# Minibinder substitutions against a water stress and hypersensitive response domain-containing protein

The target was a water stress and hypersensitive response domain-containing protein from a Flavobacteriia bacterium.

Target sequence (possibly a single domain): MRSLSYLMVCLIISSCASFVRPEFVSYEGFKMGKMDAKQVSFSLSVKLKNPNSYALKVKKSSLSLSIDAGKIGILNLEKTIKLPRKKETIVEIPMNLSLEKGALMRMLTFSMQDSIKLNLEGDVRGGALFFTKKFPLSFSKSISPKALNPFNQND

Starting binder sequence: QKFKKLMILFLKAVVSIIISVIQELGLFPKDDDDDDDDDDEKKKFEEEIIEKAMADIEKNFAKAA

Predicted structure:
């Protein structure tokens, strides 16, 4: 039983914590910060519900952002986000996108294509007060620039 | 100008994928009839959130411009 010890550790952690993922209740707002050729700062405000009997936190983390195969930059969570136990909480999630050299050229290419695949890759650090875990994230979304482009509208 | 419009378009795309990530990482509350039909409701909820965020982005840039 080559994986019995690993399986036992996973089961013990799950049983003791009784972890339930936070619920995304509602979008609350967007706030623009500094924007220039090297970085874009902004924040999202969302209402999240922590159904667990203990507080949760999401620590400062960094994700690599790319368009298709070309790197655009690093998306940084600027601050630890805390979710009190058994509560719906409106949190402001401050982020900074640090743009790599050549990102503007890739953005221009992005605006000219029918469909673009955005990728976020990296680790999100989070957990309870005394227990922190890295959660690997690899997420892709296909986006149509025409659907987002206001010049395609008559207004 | 054209640089601002390009950055707005790009920011909308970035915010869209961030919202999808937050939605995917969170558990959607489920009734006991957990079927493939829940995927359609999850998509509709996500689309409504993204639409609200896109409008807020445009509103913020109209103010800042």

All structures and binding effects were predicted computationally, and none was measured.

## Mutant 1

Substituting binder Ala13 to Val and Asn60 to Asp was predicted to weaken binding relative to the reference, the best design so far and here the starting binder. In helix 1, Val13 kept target Ile143 but exchanged Phe110 for Leu118. In helix 2, Asp60 retained target Phe30 and added packing and a backbone hydrogen bond with Met32. The branched valine may have fitted less well than alanine, but the two effects were not separated.

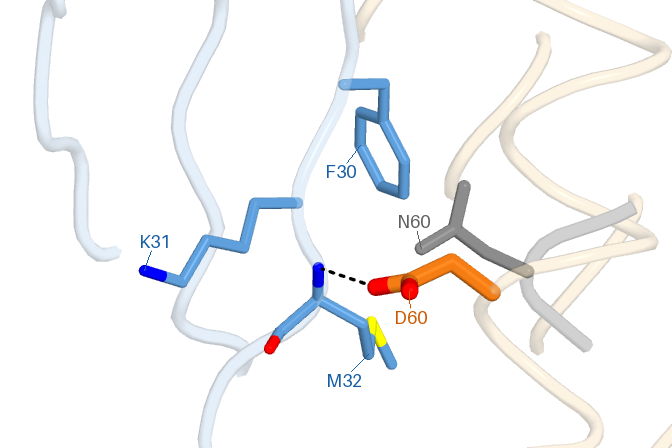
Binder Asn60 to Asp near target Phe30, Lys31 and Met32, with the old side chain gray, the new one orange and target residues blue. Each close-up shows one of several predicted models, with close polar atoms joined by dashes; the text goes by what most predictions agree on, which may be fewer bonds.

## Mutant 2

Weaker binding was predicted for Ala13 to Tyr with Lys52 to Met. Tyr13 left target Phe110 and Ile143 for Pro145 and Leu148, while binder Leu9 lost target Phe110 and Ser111. Met52 lay against target Tyr27 as the lysine had. Together with the valine result, this suggested limited room at position 13, although neither substitution there was tested alone.

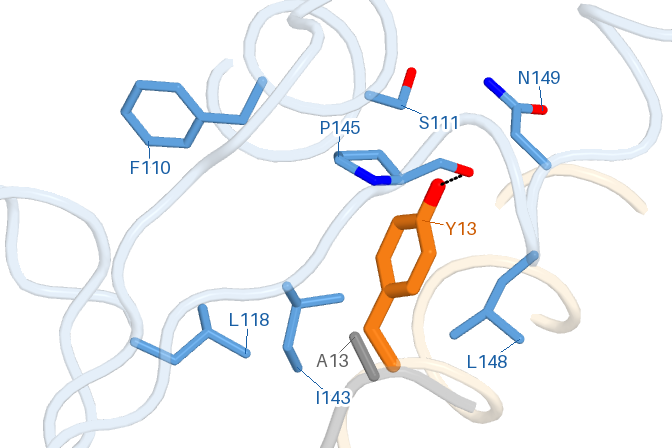
Binder Ala13 to Tyr near target Phe110, Ile143, Pro145 and Leu148.

## Mutant 3

Asp56 to Glu, in helix 2, was predicted to weaken binding. The aspartate had packed against target Tyr27 and hydrogen-bonded to it, whereas the mutant could not be placed reliably on the target. Glutamate carries the same charge, so its extra methylene may have spoiled the hydrogen-bond geometry.

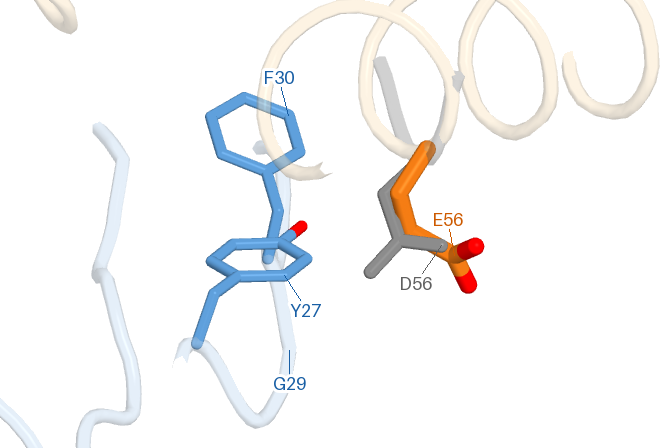
Binder Asp56 to Glu near target Tyr27, Gly29 and Phe30.

## Mutant 4

Combining Phe3 to Leu and Phe10 to Lys in helix 1 weakened predicted binding, and the modelled complex was too uncertain to assign contacts. In the reference, Phe3 touched target Leu104, and Phe10 sat among target Ile72, Leu97 and Met107. Burying a charge in that nonpolar site was a plausible cost, though Leu3 may also have contributed.

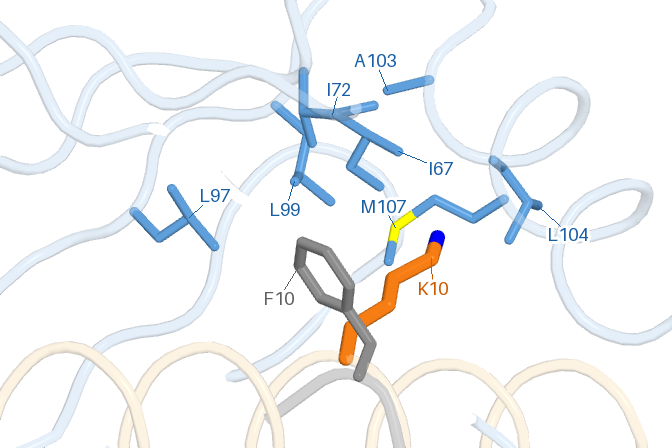
Binder Phe10 to Lys near target Ile72, Leu97, Leu99 and Met107.

## Mutant 5

Leu9 to Ile with Pro29 to Ala left predicted binding about the same, and the reference was retained. Ile9 kept target Pro145, Leu148 and Asn149 but lost Phe110 and Ser111. In the binder loop, Ala29 only grazed target Arg21, whereas the proline had contacted Glu23. These losses either mattered little or were offset, perhaps by a new contact between binder Glu58 and target Pro150.

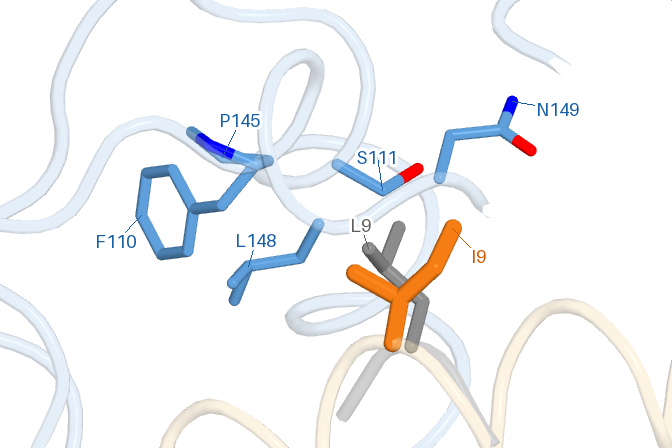
Binder Leu9 to Ile near target Phe110, Ser111, Pro145, Leu148 and Asn149.

## Mutant 6

Phe10 to Leu was predicted to strengthen binding, and this mutant became the reference. Leu10 kept target Leu97 and Met107 and exchanged Ile72 for Leu99. Nearby, binder Met7 shifted from target Met107 to Val40 and Leu104, and binder Leu9 from target Phe110 to Met107. The smaller, still hydrophobic side chain probably let helix 1 settle more comfortably into this aliphatic site.

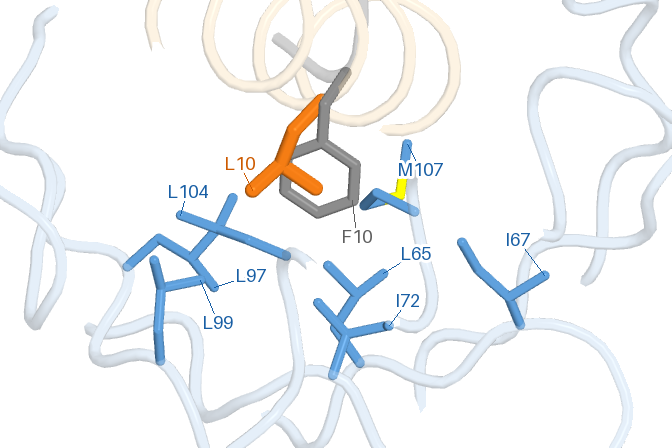
Binder Phe10 to Leu near target Ile72, Leu97, Leu99 and Met107.

## Mutant 7

No appreciable change in binding was predicted for Leu27 to Gly, which was not adopted. In this comparison, the loop leucine contacted target Leu48 and Val58, while the glycine only brushed Pro22, Glu23 and Phe24. Binder Phe28 also lost target Pro22. The leucine's packing therefore appeared dispensable.

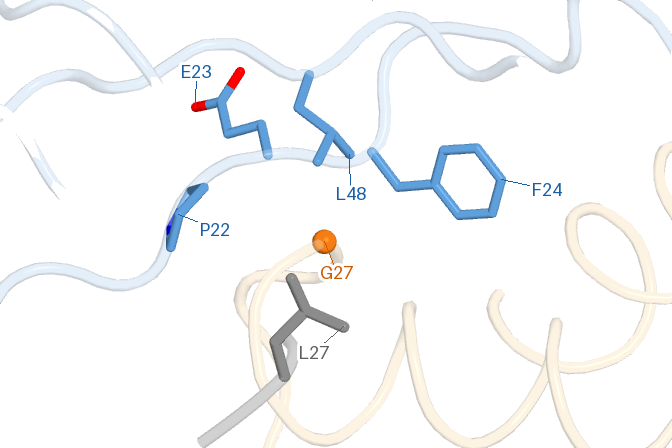
Binder Leu27 to Gly near target Pro22, Glu23, Phe24 and Leu48, with the old binder overlaid on the new pose.

## Mutant 8

Pro29 to Phe with Phe45 to Tyr was predicted to weaken binding. In this comparison, Pro29 rested on target Phe135, whereas Phe29 scarcely reached Phe19. Tyr45, in helix 2, turned a marginal contact into a hydrogen bond with the backbone of target Val25. However, binder Phe28 and Lys30 lost target Pro22 and Arg21, respectively, so a rearranged loop may have outweighed the new bond.

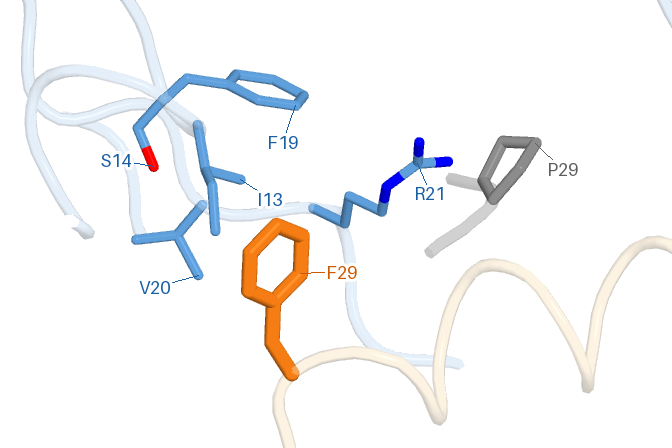
Binder Pro29 to Phe near target Phe19, Val20 and Arg21, with the old binder overlaid on the new pose.

## Mutant 9

With Gly26 to Leu and Phe28 to Leu, predicted binding was essentially unchanged, and the reference stood. At the end of helix 1, Leu26 packed against target Pro22, Phe24 and Leu48, where glycine had hardly made contact. Leu28 gave up the ring's packing with target Phe19, Pro22, Leu56, Val58 and Gly126. The gain and loss may have cancelled, or both may have been minor.

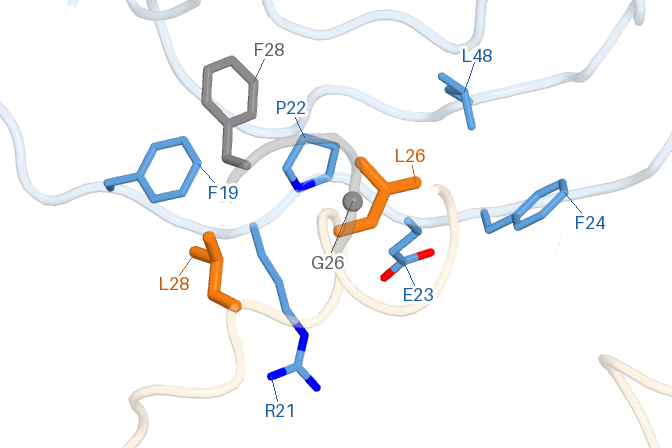
Binder Gly26 to Leu and Phe28 to Leu near target Phe19, Pro22, Phe24 and Leu48, with the old binder overlaid on the new pose.

## Mutant 10

The combination of Ser16 to Gly, Phe28 to Leu and Asp56 to Asn was predicted to weaken binding greatly. Gly16 lost the serine's hydrogen bonds to target Lys141, and binder Glu46 lost its salt bridge to the same lysine. Leu28 again made little contact. Asn56 kept the bond to target Tyr27 and added one to the Phe30 backbone. Losing the polar contacts with Lys141, while placing a flexible glycine within helix 1, was a likely but unisolated cause.

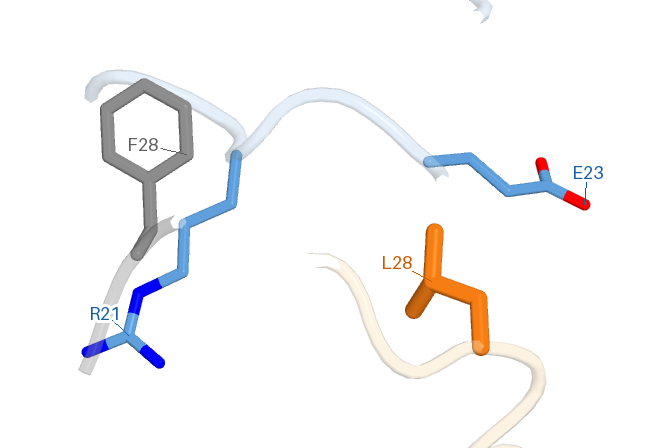
Binder Phe28 to Leu near target Arg21 and Glu23, with the old binder overlaid on the new pose.

## Mutant 11

Predicted binding weakened with Val15 to Leu and Lys30 to Trp. Valine had fitted against target Phe30, Phe42 and Leu44; leucine kept only the two rings, and binder Ile18 also lost Leu44. In the loop, Trp30 contacted target Arg21 as the lysine had. The longer side chain at position 15 may have held helix 1 away from the target strands, though the tryptophan's share was unknown.

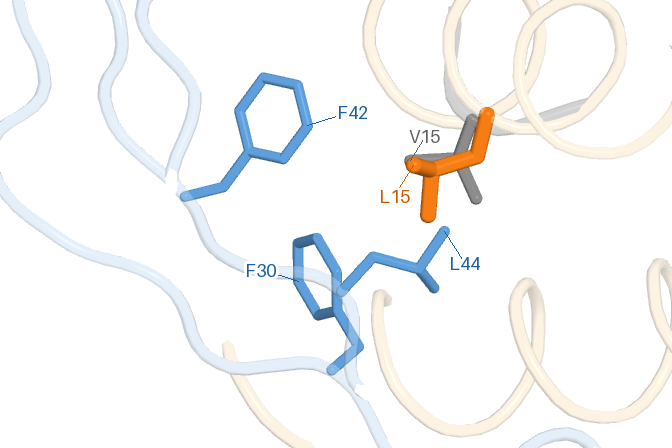
Binder Val15 to Leu near target Phe30, Phe42 and Leu44.

## Mutant 12

Val21 to Ala with Asn60 to Gly gave weaker predicted binding. Ala21 still touched target Phe139, but with less nonpolar surface to offer. Gly60 lost the asparagine's contacts with target Phe30 and Met32, and binder Ser16 lost its backbone hydrogen bond with target Lys141. Thinner packing late in helix 1 could have explained the result, but this pair could not establish that.

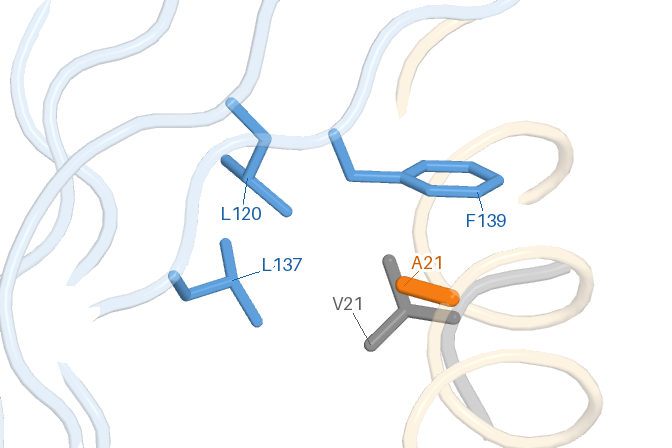
Binder Val21 to Ala near target Leu120, Leu137 and Phe139.

## Mutant 13

Together, Leu11 to Phe, Leu25 to Val and Lys52 to Arg were predicted to weaken binding. Phe11 added target Met35 and Val40 to the leucine's partners, Phe30, Met32 and Phe42. Val25 remained peripheral, and Arg52 stayed on target Tyr27. Binder Ser16 again lost its backbone hydrogen bond with target Lys141. The larger ring may have shifted helix 1, but the contacts identified no clear cause.

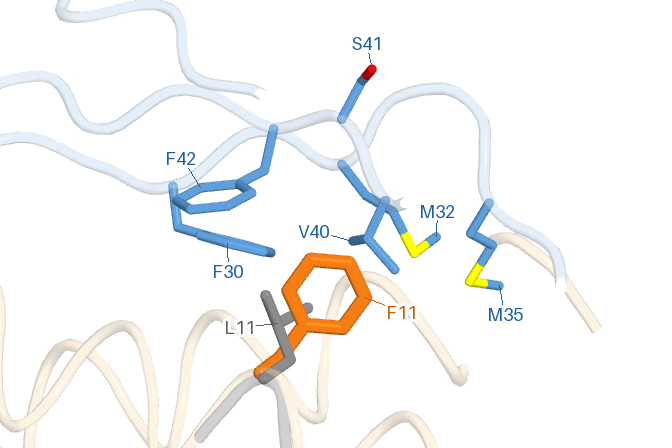
Binder Leu11 to Phe near target Phe30, Met32, Met35, Val40 and Phe42.

## Mutant 14

Stronger binding was predicted for Ile8 to Leu with Leu27 to Gly, and both substitutions entered the reference. Ile8 had no persistent partner, whereas Leu8 reached target Pro150. Gly27 traded packing on target Leu48 and Val58 for a backbone-to-backbone hydrogen bond with Pro22. Binder Leu10 also gained target Ile72. Because Gly27 alone had made little difference, the benefit probably came from Leu8, which also favors helices more than isoleucine does, or from the pairing.

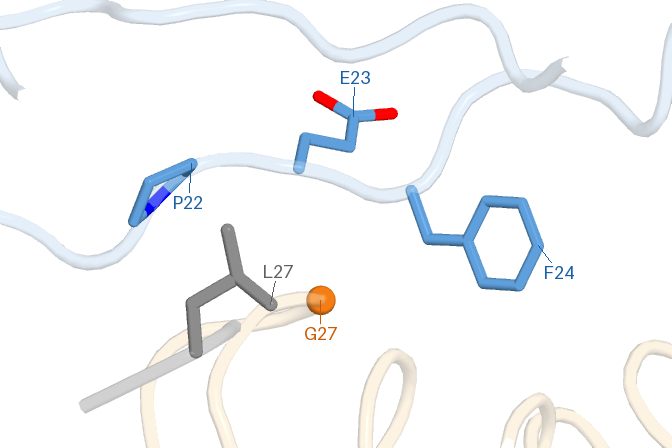
Binder Leu27 to Gly near target Pro22, Glu23 and Phe24, with the old binder overlaid on the new pose.

## Mutant 15

Phe28 to Tyr had little predicted effect on binding and was not carried forward. In the new reference, this loop phenylalanine had no lasting target contact, and the tyrosine merely skimmed target Glu23. The added hydroxyl apparently found no useful partner.

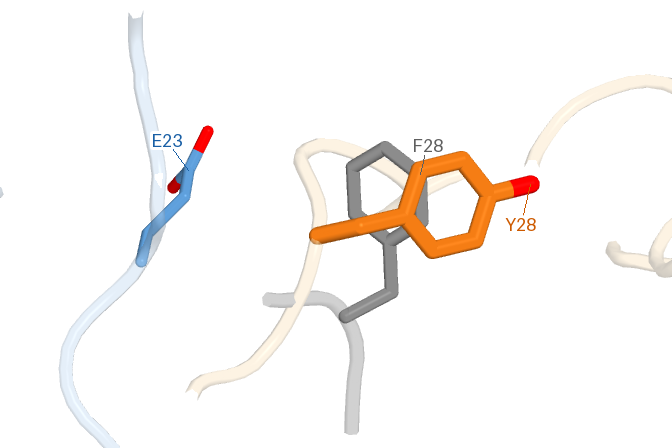
Binder Phe28 to Tyr near target Glu23.

## Mutant 16

For Leu6 to Trp, predicted binding remained comparable, so the reference was kept. Trp6 preserved contacts with target Met107 and Leu108, added Ser111, and lost Leu104 and Phe151. This site near the start of helix 1 seemed to accommodate bulk without rewarding it.

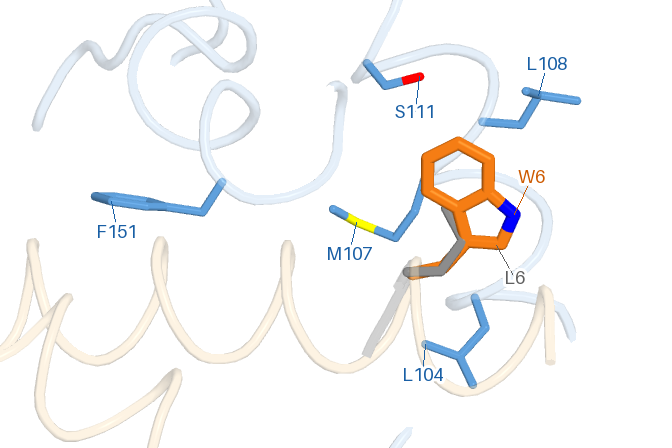
Binder Leu6 to Trp near target Leu104, Met107, Leu108, Ser111 and Phe151.

## Mutant 17

Leu6 to Ala, Ile49 to Asn and Asn60 to Gly were together predicted to strengthen binding, and all three were adopted. Ala6 retained only target Leu108. Asn49, in helix 2, kept the isoleucine's packing on target Phe24 and Tyr27 and added a hydrogen bond to the Tyr27 backbone. Gly60 gave up packing and a backbone hydrogen bond with target Phe30, while binder Val21 gained target Leu137. Asn49 plausibly helped by pairing with an exposed strand backbone, but no substitution could be credited individually.

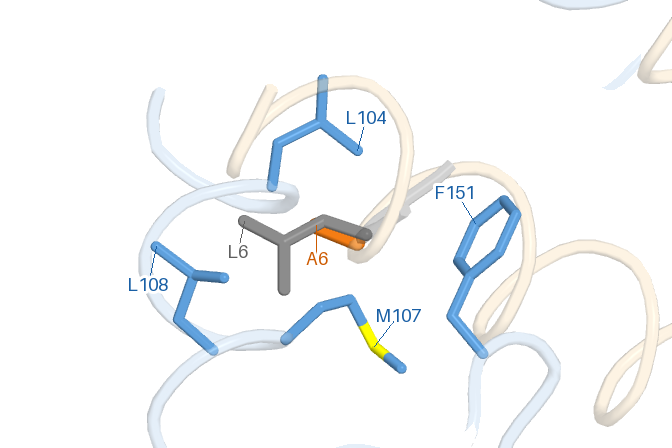
Binder Leu6 to Ala near target Leu104, Met107, Leu108 and Phe151.

## Final design and predicted preferences

Mutant 17 was the best design overall, with a confidently modelled interface and much stronger predicted binding than the starting binder. It carried Leu6 to Ala, Ile8 to Leu, Phe10 to Leu, Leu27 to Gly, Ile49 to Asn and Asn60 to Gly.

Final binder sequence: QKFKKAMLLLLKAVVSIIISVIQELGGFPKDDDDDDDDDDEKKKFEEENIEKAMADIEKGFAKAA

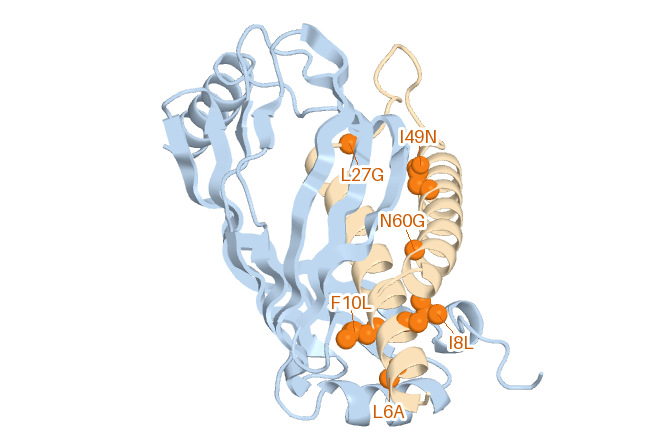
The final complex, with the target pale blue, the binder pale orange and side chains that differ from the start as orange spheres.

The predictions favored a largely aliphatic face on helix 1. Binder Leu10, the only improvement isolated by a single substitution, lay among target Ile72, Leu97, Leu99 and Met107. Binder Leu11, Val15 and Ile18 covered the strand surface around target Phe42, while binder Ile17 and Val21 met target Phe139. Position 13 appeared to suit a small residue and position 6 tolerated both large and small ones. Leu8 accompanied a gain, although its contact did not persist in the final model.

The favored polar contacts linked binder Ser16, Ser20 and Glu46 to target Lys141, and binder Asn49 and Asp56 to target Tyr27. Near the loop, the final model relied on backbone hydrogen bonds from binder Gly26 and Gly27 to target Glu23 and Phe24, and large side chains at positions 27 and 28 showed no clear benefit.

The predictions argued directly against glutamate at binder position 56. Less certainly, because the evidence came from combined substitutions, they disfavored a charge at position 10, larger residues at 11, 13 and 15, and trimming Ser16 or Val21.